# Fitting a nanobody to a carph-isopro domain-containing protein

A surface of helices and loops poses a mixed chemical problem. A binder gains by covering nonpolar side chains, but it must compensate the charges and backbone groups that it deprives of water. Here the surface belongs to a carph-isopro domain-containing protein from Sphingomonas profundi, and the binder is a nanobody (VHH).

Target sequence: MASGLPLFTRFGGIRPMAKTLGEASSNVQDWKRRRRIPTSKQPKVLEIGNRIGLNLTAEDVMFPFPEDRPADHARKPHPDFGDMEPAR

Starting nanobody: QVQLQESGGGLVQAGGSLRLSCAVSGSTSGIIAHGWYRQAPGKQREFVASIYSGDGTNYRDSVKGRFTISRDNAKNTVYLQMNSLKPEDTAVYYCNAVKLKSSSSVNLDEYWGQGTQVTVSS

Co-folded model of the target and the binder:
């Protein structure tokens, strides 16, 4: 089910994302080229994305391309992380 | 200020269709998204569908393939086409608008209509 689509694709592409966020398209294009959302913009992306029903996690915004997630940041339910129950 | 007025609700038999309209007026510049939500008696209001810039849409899983959100910018109207209606779709349906106050922050205004009743009889 969760195929790990890039965040930009989940927002419908560069231009729709830019308009939805109130950003210049060139800014969003730069974010895609750099493969990251600037830290100062991440709260807006998360809030607006979830207001329009994308069901984003902070990790989705921190790593817009899922393949860029470090292994220790991968969101897997893991009993070995046990100091943080409940899982997820 | 943004004003929203829903219409098109009513009583319909299961399997039937309705088209809801949401007329949008007032200061509409800065609106980034519209949505439809619904609330059945004794339940929490739940997301149904949204439409945002670039005609991006999103749907609650239980309505995918049956409901379609659309927008007519010339009429400043948002629609929810509801097909294959089921008794569990019975609710008051609300449209909303989300307006971005500032591009430099997450300051959002939300505006809501008063709702339109949809009743699906079996």
């Amino acid at each position: 089910m969760a195929s790990g689509l890039p965040l930009f694709t989940r927002f419908g592409g560069i231009r729709p994302m830019a308009k939805t966020l109130g950003e210049a398209s060139s800014n969003v294009q730069d974010w895609k080229r750099r493969r990251r959302i600037p830290t100062s913009k991440q709260p807006k992306v998360l809030e607006i994305g979830n207001r329009i029903g994308l069901n984003l996690t902070a990790e989705d915004v921190m790593f817009p391309f899922p393949e860029d997630r470090p292994a220790d940041h991968a969101r897997k339910p893991h009993p070995d992380f046990g100091d943080m129950e409940p899982a997820r | 200020q943004v004003q929203l007025q829903e219409s098109g609700g009513g009583l319909v038999q299961a399997g039937g269709s309705l088209r809801l309209s949401c007329a949008v007026s007032g200061s509409t510049s800065g609106i980034i998204a519209h949505g439809w939500y619904r609330q059945a008696p004794g339940k929490q209001r739940e997301f149904v569908a949204s439409i945002y810039s670039g005609d991006g849409t999103n749907y609650r899983d239980s309505v995918k393939g049956r409901f379609t959100i659309s927008r007519d910018n010339a009429k400043n109207t948002v629609y929810l086409q509801m097909n294959s209606l089921k008794p569990e779709d019975t609710a008051v349906y609300y449209c909303n608008a989300v307006k971005l106050k500032s591009s430099s922050s997450v300051n959002l205004d939300e505006y809501w209509g008063q709702g339109t009743q949809v009743t699906v009889s079996s």

All structures and binding outcomes here are computed predictions, not experimental measurements. Residues are numbered sequentially along each chain, without an antibody numbering scheme. Each round alters the baseline, the best design so far. The first baseline is the starting nanobody, which has no reliable placement on the target.

## Round 1: V106P

V106P, in the binder's CDR3 loop, has a neutral influence on predicted binding. Proline restricts the backbone, but neither version docks convincingly, so there are no contacts to compare. Val106 stays.

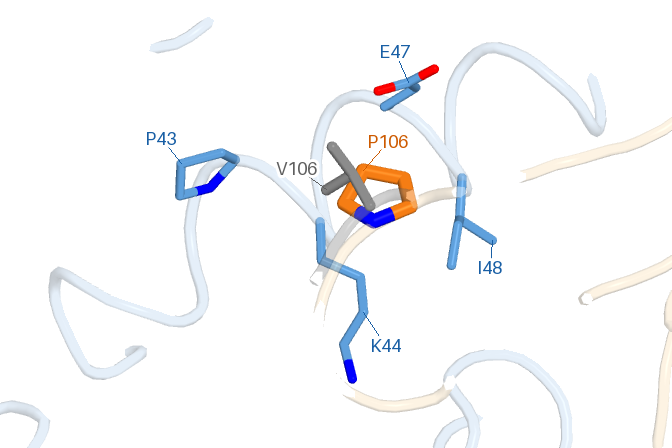
V106P near target Pro43, Lys44, Glu47 and Ile48, with the old side chain gray, the new one orange and target residues blue. Throughout, dashed lines are the polar contacts of just the one model drawn; only those that persist from model to model count as bonds in the text.

## Round 2: S53I, S105Q and V106Q

With S53I in CDR2 and S105Q and V106Q in CDR3, the modelled association is weaker than in the baseline. All three side chains grow, but the binder's placement remains uncertain and no single substitution can be blamed. None is kept.

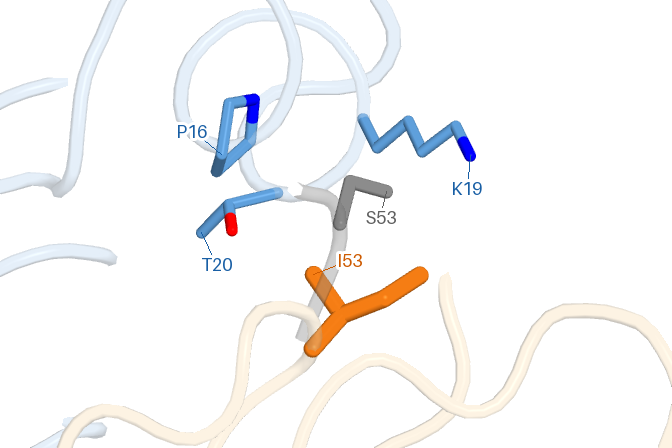
S53I near target Pro16, Lys19 and Thr20.

## Round 3: K99R

For this binder, K99R in CDR3 helps predicted binding. Arginine keeps the positive charge and spreads it over a broader group. The binder can now be placed, yet Arg99 makes no consistent contact with the target, so its contacts do not explain the gain. K99R enters the baseline.

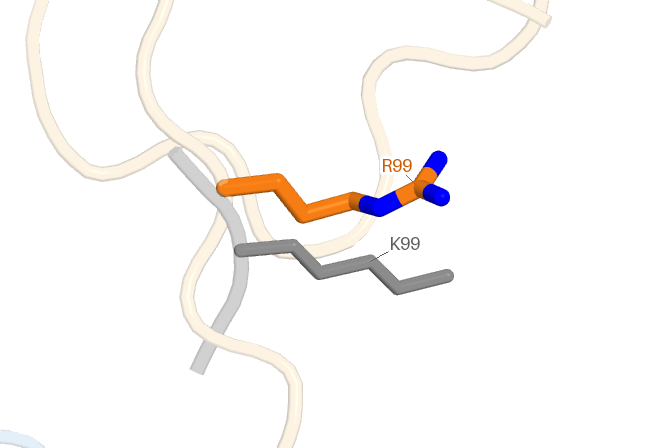
K99R, with no target residue near enough to draw.

## Round 4: G56T

The G56T variant is expected to bind the target better. In CDR2, Gly56 only grazes target Gly12, whereas threonine brushes Phe11, Gly12 and Pro16. Firmer contacts appear elsewhere: binder Ile32 meets target Ile48, binder Val106 meets target Pro43, and binder Ser53 hydrogen-bonds to the backbone of target Pro16. Threonine is less flexible than glycine and may help by steadying the loop. It is carried forward.

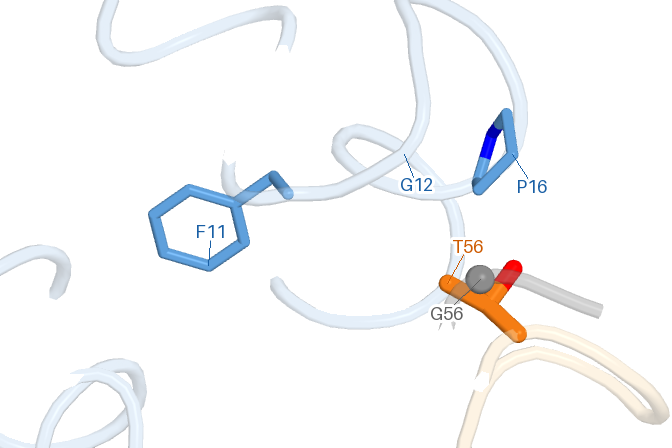
G56T beside target Phe11, Gly12 and Pro16.

## Round 5: N58K

The substitution is N58K, and the computed hold on the target is looser. Asn58 in CDR2 hydrogen-bonds to the backbone of target Gly53 and rests against Leu54, while lysine keeps only the Leu54 contact. Binder Ile32 also parts from target Ile48, and binder Leu108 from target Glu47. The longer, charged side chain apparently gives up a hydrogen bond with nothing in return. Asn58 stays.

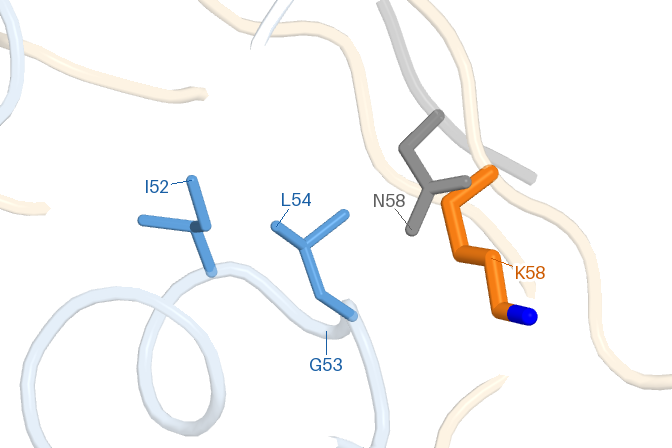
N58K beside target Ile52, Gly53 and Leu54.

## Round 6: T56W

T56W, within CDR2, disfavors predicted binding. Tryptophan presses against target Gly12 and Pro16, which threonine only skims, but loses the light touch on Phe11. Closer packing need not be an improvement, and the bulky indole may be awkward to accommodate here. The baseline keeps Thr56.

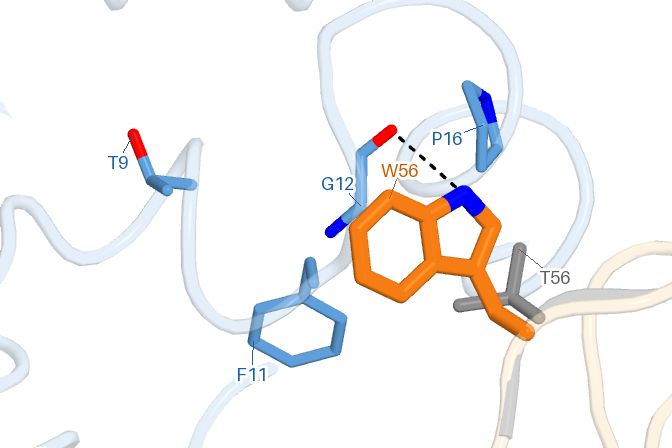
T56W near target Thr9, Phe11, Gly12 and Pro16.

## Round 7: Y52L, N58I and E110D

In the variant combining Y52L, N58I and E110D, the modelled association is stronger than in the baseline, and the binder shifts on the target.

In CDR2, Tyr52 hydrogen-bonds to the backbone of target Arg10 and contacts Phe11, Thr20 and Ile52. The smaller leucine retains only target Ile52. At binder position 58, isoleucine trades asparagine's hydrogen bond for packing across target Ile52, Gly53 and Leu54, a stretch suited to a nonpolar partner. In CDR3, the shorter Asp110 preserves glutamate's salt bridge to target Arg51 but not its packing there.

Binder Thr56 settles against target Gly12, while binder Ile32 leaves target Ile48 and binder Ser53 loses both its hydrogen bond and its packing with target Pro16. The gain cannot be assigned to any one substitution, and all three join the baseline.

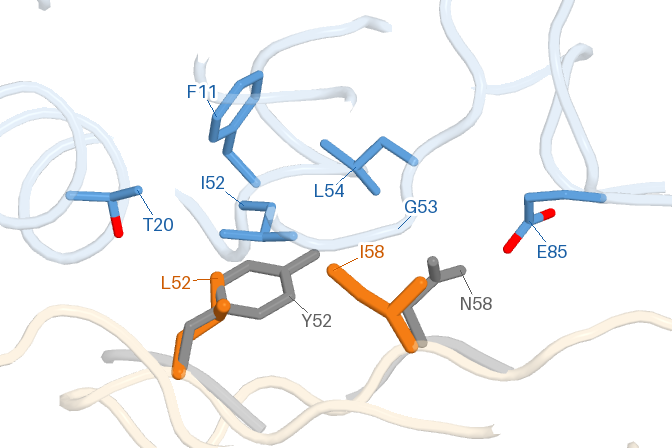
Y52L and N58I, with the old binder laid onto the new pose, near target Phe11, Thr20, Ile52, Gly53 and Leu54.

## Round 8: L52E, S103R and L108F

Together, L52E, S103R and L108F greatly hinder predicted binding. In the baseline, binder Leu52 lies against target Ile52, binder Ser103 against target Gly22, and binder Leu108 against target Ile48 and Arg51. The variant no longer docks reliably. A charge facing a nonpolar side chain could be responsible, as could crowding from the larger CDR3 residues. All three are discarded.

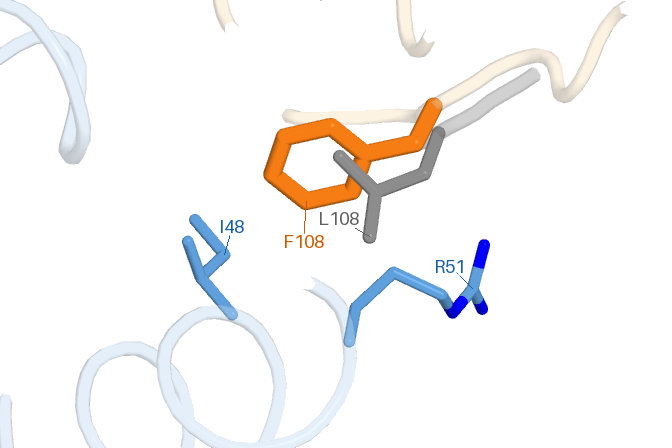
L108F near target Ile48 and Arg51, with the variant laid onto the earlier design's pose.

## Round 9: I58V

The I58V variant is expected to bind worse. Valine keeps isoleucine's branching but is one carbon smaller, and it reaches target Leu54 while losing Ile52 and Gly53. That carbon seems necessary to span the patch, so Ile58 stays.

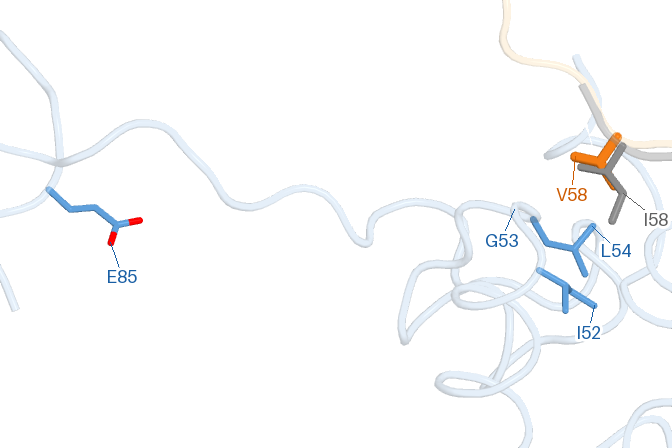
I58V near target Ile52, Gly53, Leu54 and Glu85.

## Round 10: V106G

With V106G, the computed hold is neither appreciably tighter nor looser. Binder Val106 leans on target Lys44 and Glu47, whereas glycine merely brushes these and Ile48. The valine packing may contribute little, or added flexibility may offset its loss. The baseline is unchanged.

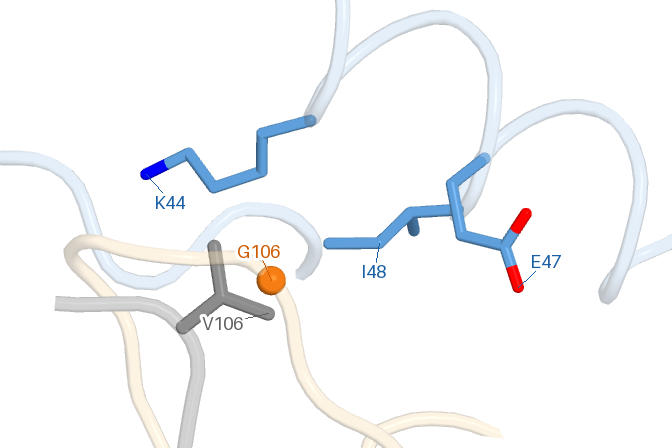
V106G beside target Lys44, Glu47 and Ile48.

## Round 11: S50A

S50A, within CDR2, strongly disfavors predicted binding. The serine hydroxyl hydrogen-bonds to the backbone of target Ile52, while alanine scarcely reaches that residue. Removing one oxygen probably leaves a backbone group shielded from water without a partner. Ser50 is retained.

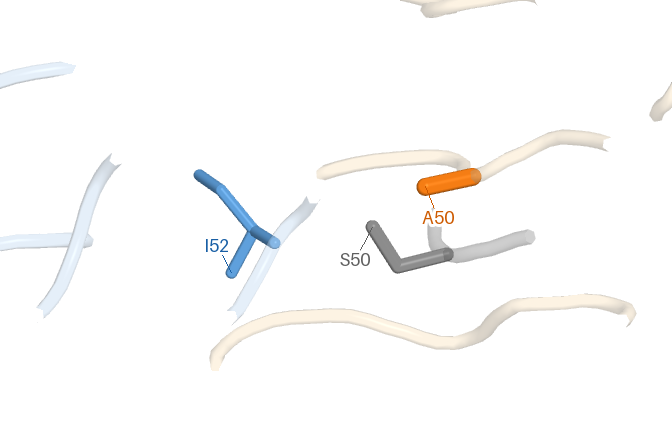
S50A beside target Ile52.

## Round 12: I32L

In the I32L variant, the modelled association is far weaker than in the baseline. Ile32 in CDR1 rests on target Thr20, and leucine keeps that contact while adding Ile48. The contacts therefore do not explain the loss, although moving the side chain's branch point might disturb the loop. Ile32 stays.

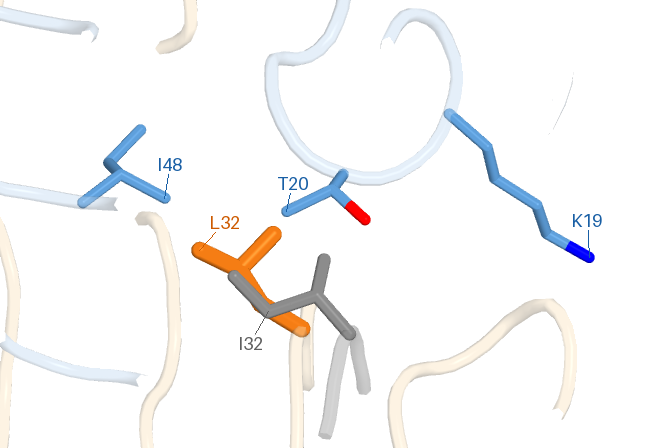
I32L near target Lys19, Thr20 and Ile48.

## Round 13: I58L

For this binder, I58L hinders predicted binding. Like valine, leucine holds target Leu54 but loses Ile52 and Gly53, and a new contact between binder Leu100 and target Ile48 does not compensate. Because leucine and isoleucine are isomers, shape appears to matter as well as size. The baseline keeps Ile58.

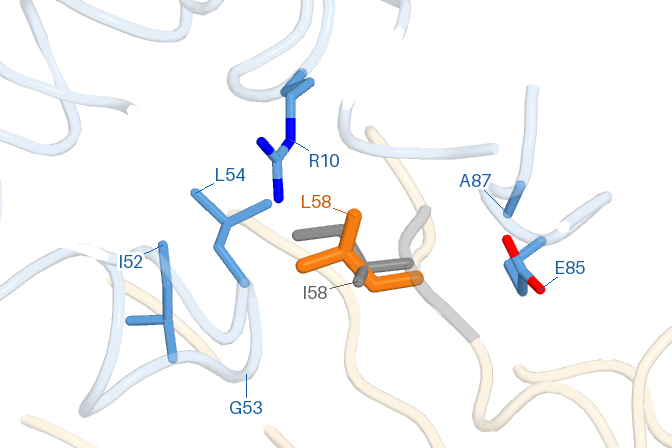
I58L with nearby target residues including Ile52, Gly53 and Leu54.

## Round 14: S50N

The S50N variant is expected to bind about equally well. Asparagine's amide, like serine's hydroxyl, hydrogen-bonds to the backbone of target Ile52. Set beside S50A, this suggests that the bond matters more than the group supplying it. With no clear gain, Ser50 stays.

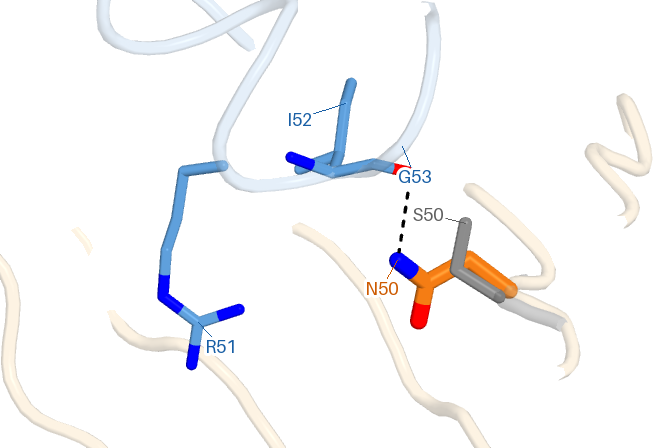
S50N beside target Arg51, Ile52 and Gly53.

## Round 15: I32L, T56I and D110F

The substitutions are I32L, T56I and D110F, and the computed hold is far looser. In the baseline, these positions respectively touch target Thr20, touch Gly12 and form the salt bridge with Arg51. The variant has no dependable placement. Phenylalanine cannot make that bridge, but I32L is very damaging alone, so the cost of the other two substitutions is unknown. None is kept.

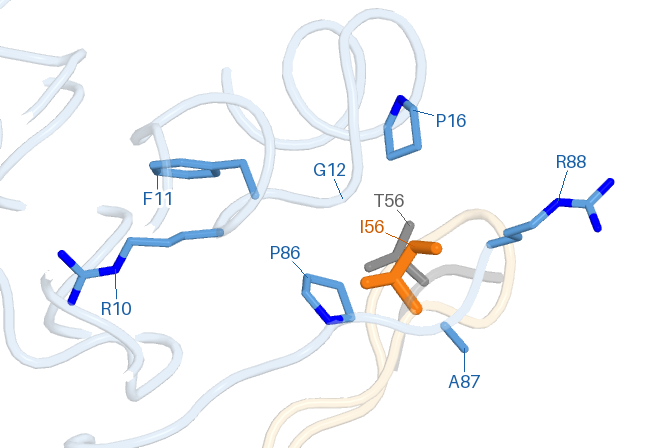
T56I with nearby target residues including Arg10, Phe11, Gly12 and Pro16.

## Round 16: G54A

G54A, within CDR2, favors predicted binding. Glycine has no lasting contact with the target, whereas alanine's methyl group sits against the nonpolar ring of target Pro16. Binder Thr56 also gains a hydrogen bond to the backbone of target Phe11, so the methyl may both fill a gap and settle the loop. G54A is carried forward.

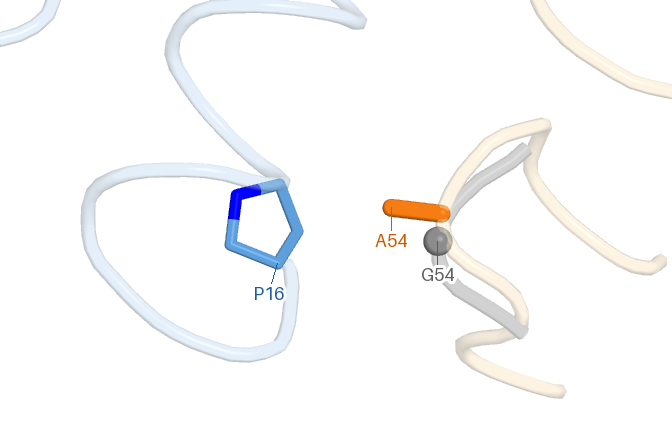
G54A beside target Pro16.

## What this target wants from a binder

The best design carries Y52L, G54A, G56T, N58I, K99R and E110D. It is predicted to bind far better than the start, through a confidently modelled interface.

Final sequence: QVQLQESGGGLVQAGGSLRLSCAVSGSTSGIIAHGWYRQAPGKQREFVASILSADTTIYRDSVKGRFTISRDNAKNTVYLQMNSLKPEDTAVYYCNAVRLKSSSSVNLDDYWGQGTQVTVSS

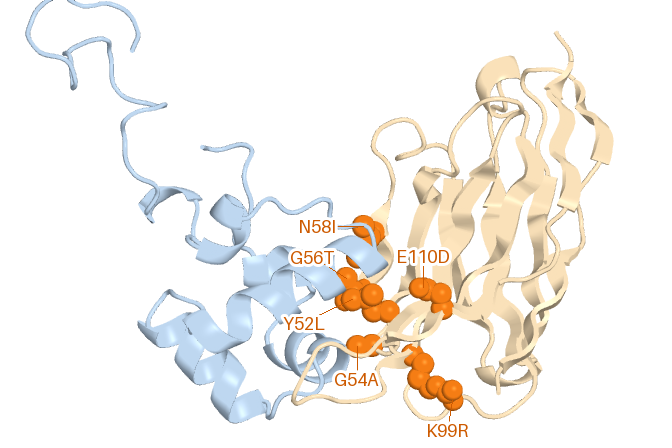
The final complex, with the target pale blue, the binder pale orange and side chains that differ from the start as orange spheres.

The predictions favor a nonpolar cover for target Ile52, supplied by binder Ala33, Phe47, Leu52 and Ile58. At position 58, isoleucine also spans target Gly53 and Leu54 and outperforms valine and leucine. Binder Ile32 meets target Thr20, while binder Leu108 lies along target Glu47, Ile48 and Arg51. Near target Phe11, Gly12 and Pro16, modest side chains are preferred to glycine: alanine at binder position 54 and threonine at 56.

Polar partners accompany this packing. Binder position 50 appears to need a hydrogen bond to the backbone of target Ile52, from serine or asparagine. Target Arg51 receives a salt bridge from binder Asp110 and a hydrogen bond to its backbone from framework Tyr37, though neither is tested alone. Binder position 106 is more forgiving and tolerates glycine.

In the binder, the predictions argue most strongly against alanine at 50 and leucine at 32, and also against tryptophan at 56 and any tested side chain at 58 that reaches only target Leu54. Glutamate at 52, arginine at 103 and phenylalanine at 108 or 110 remain suspect, but are seen only in combinations.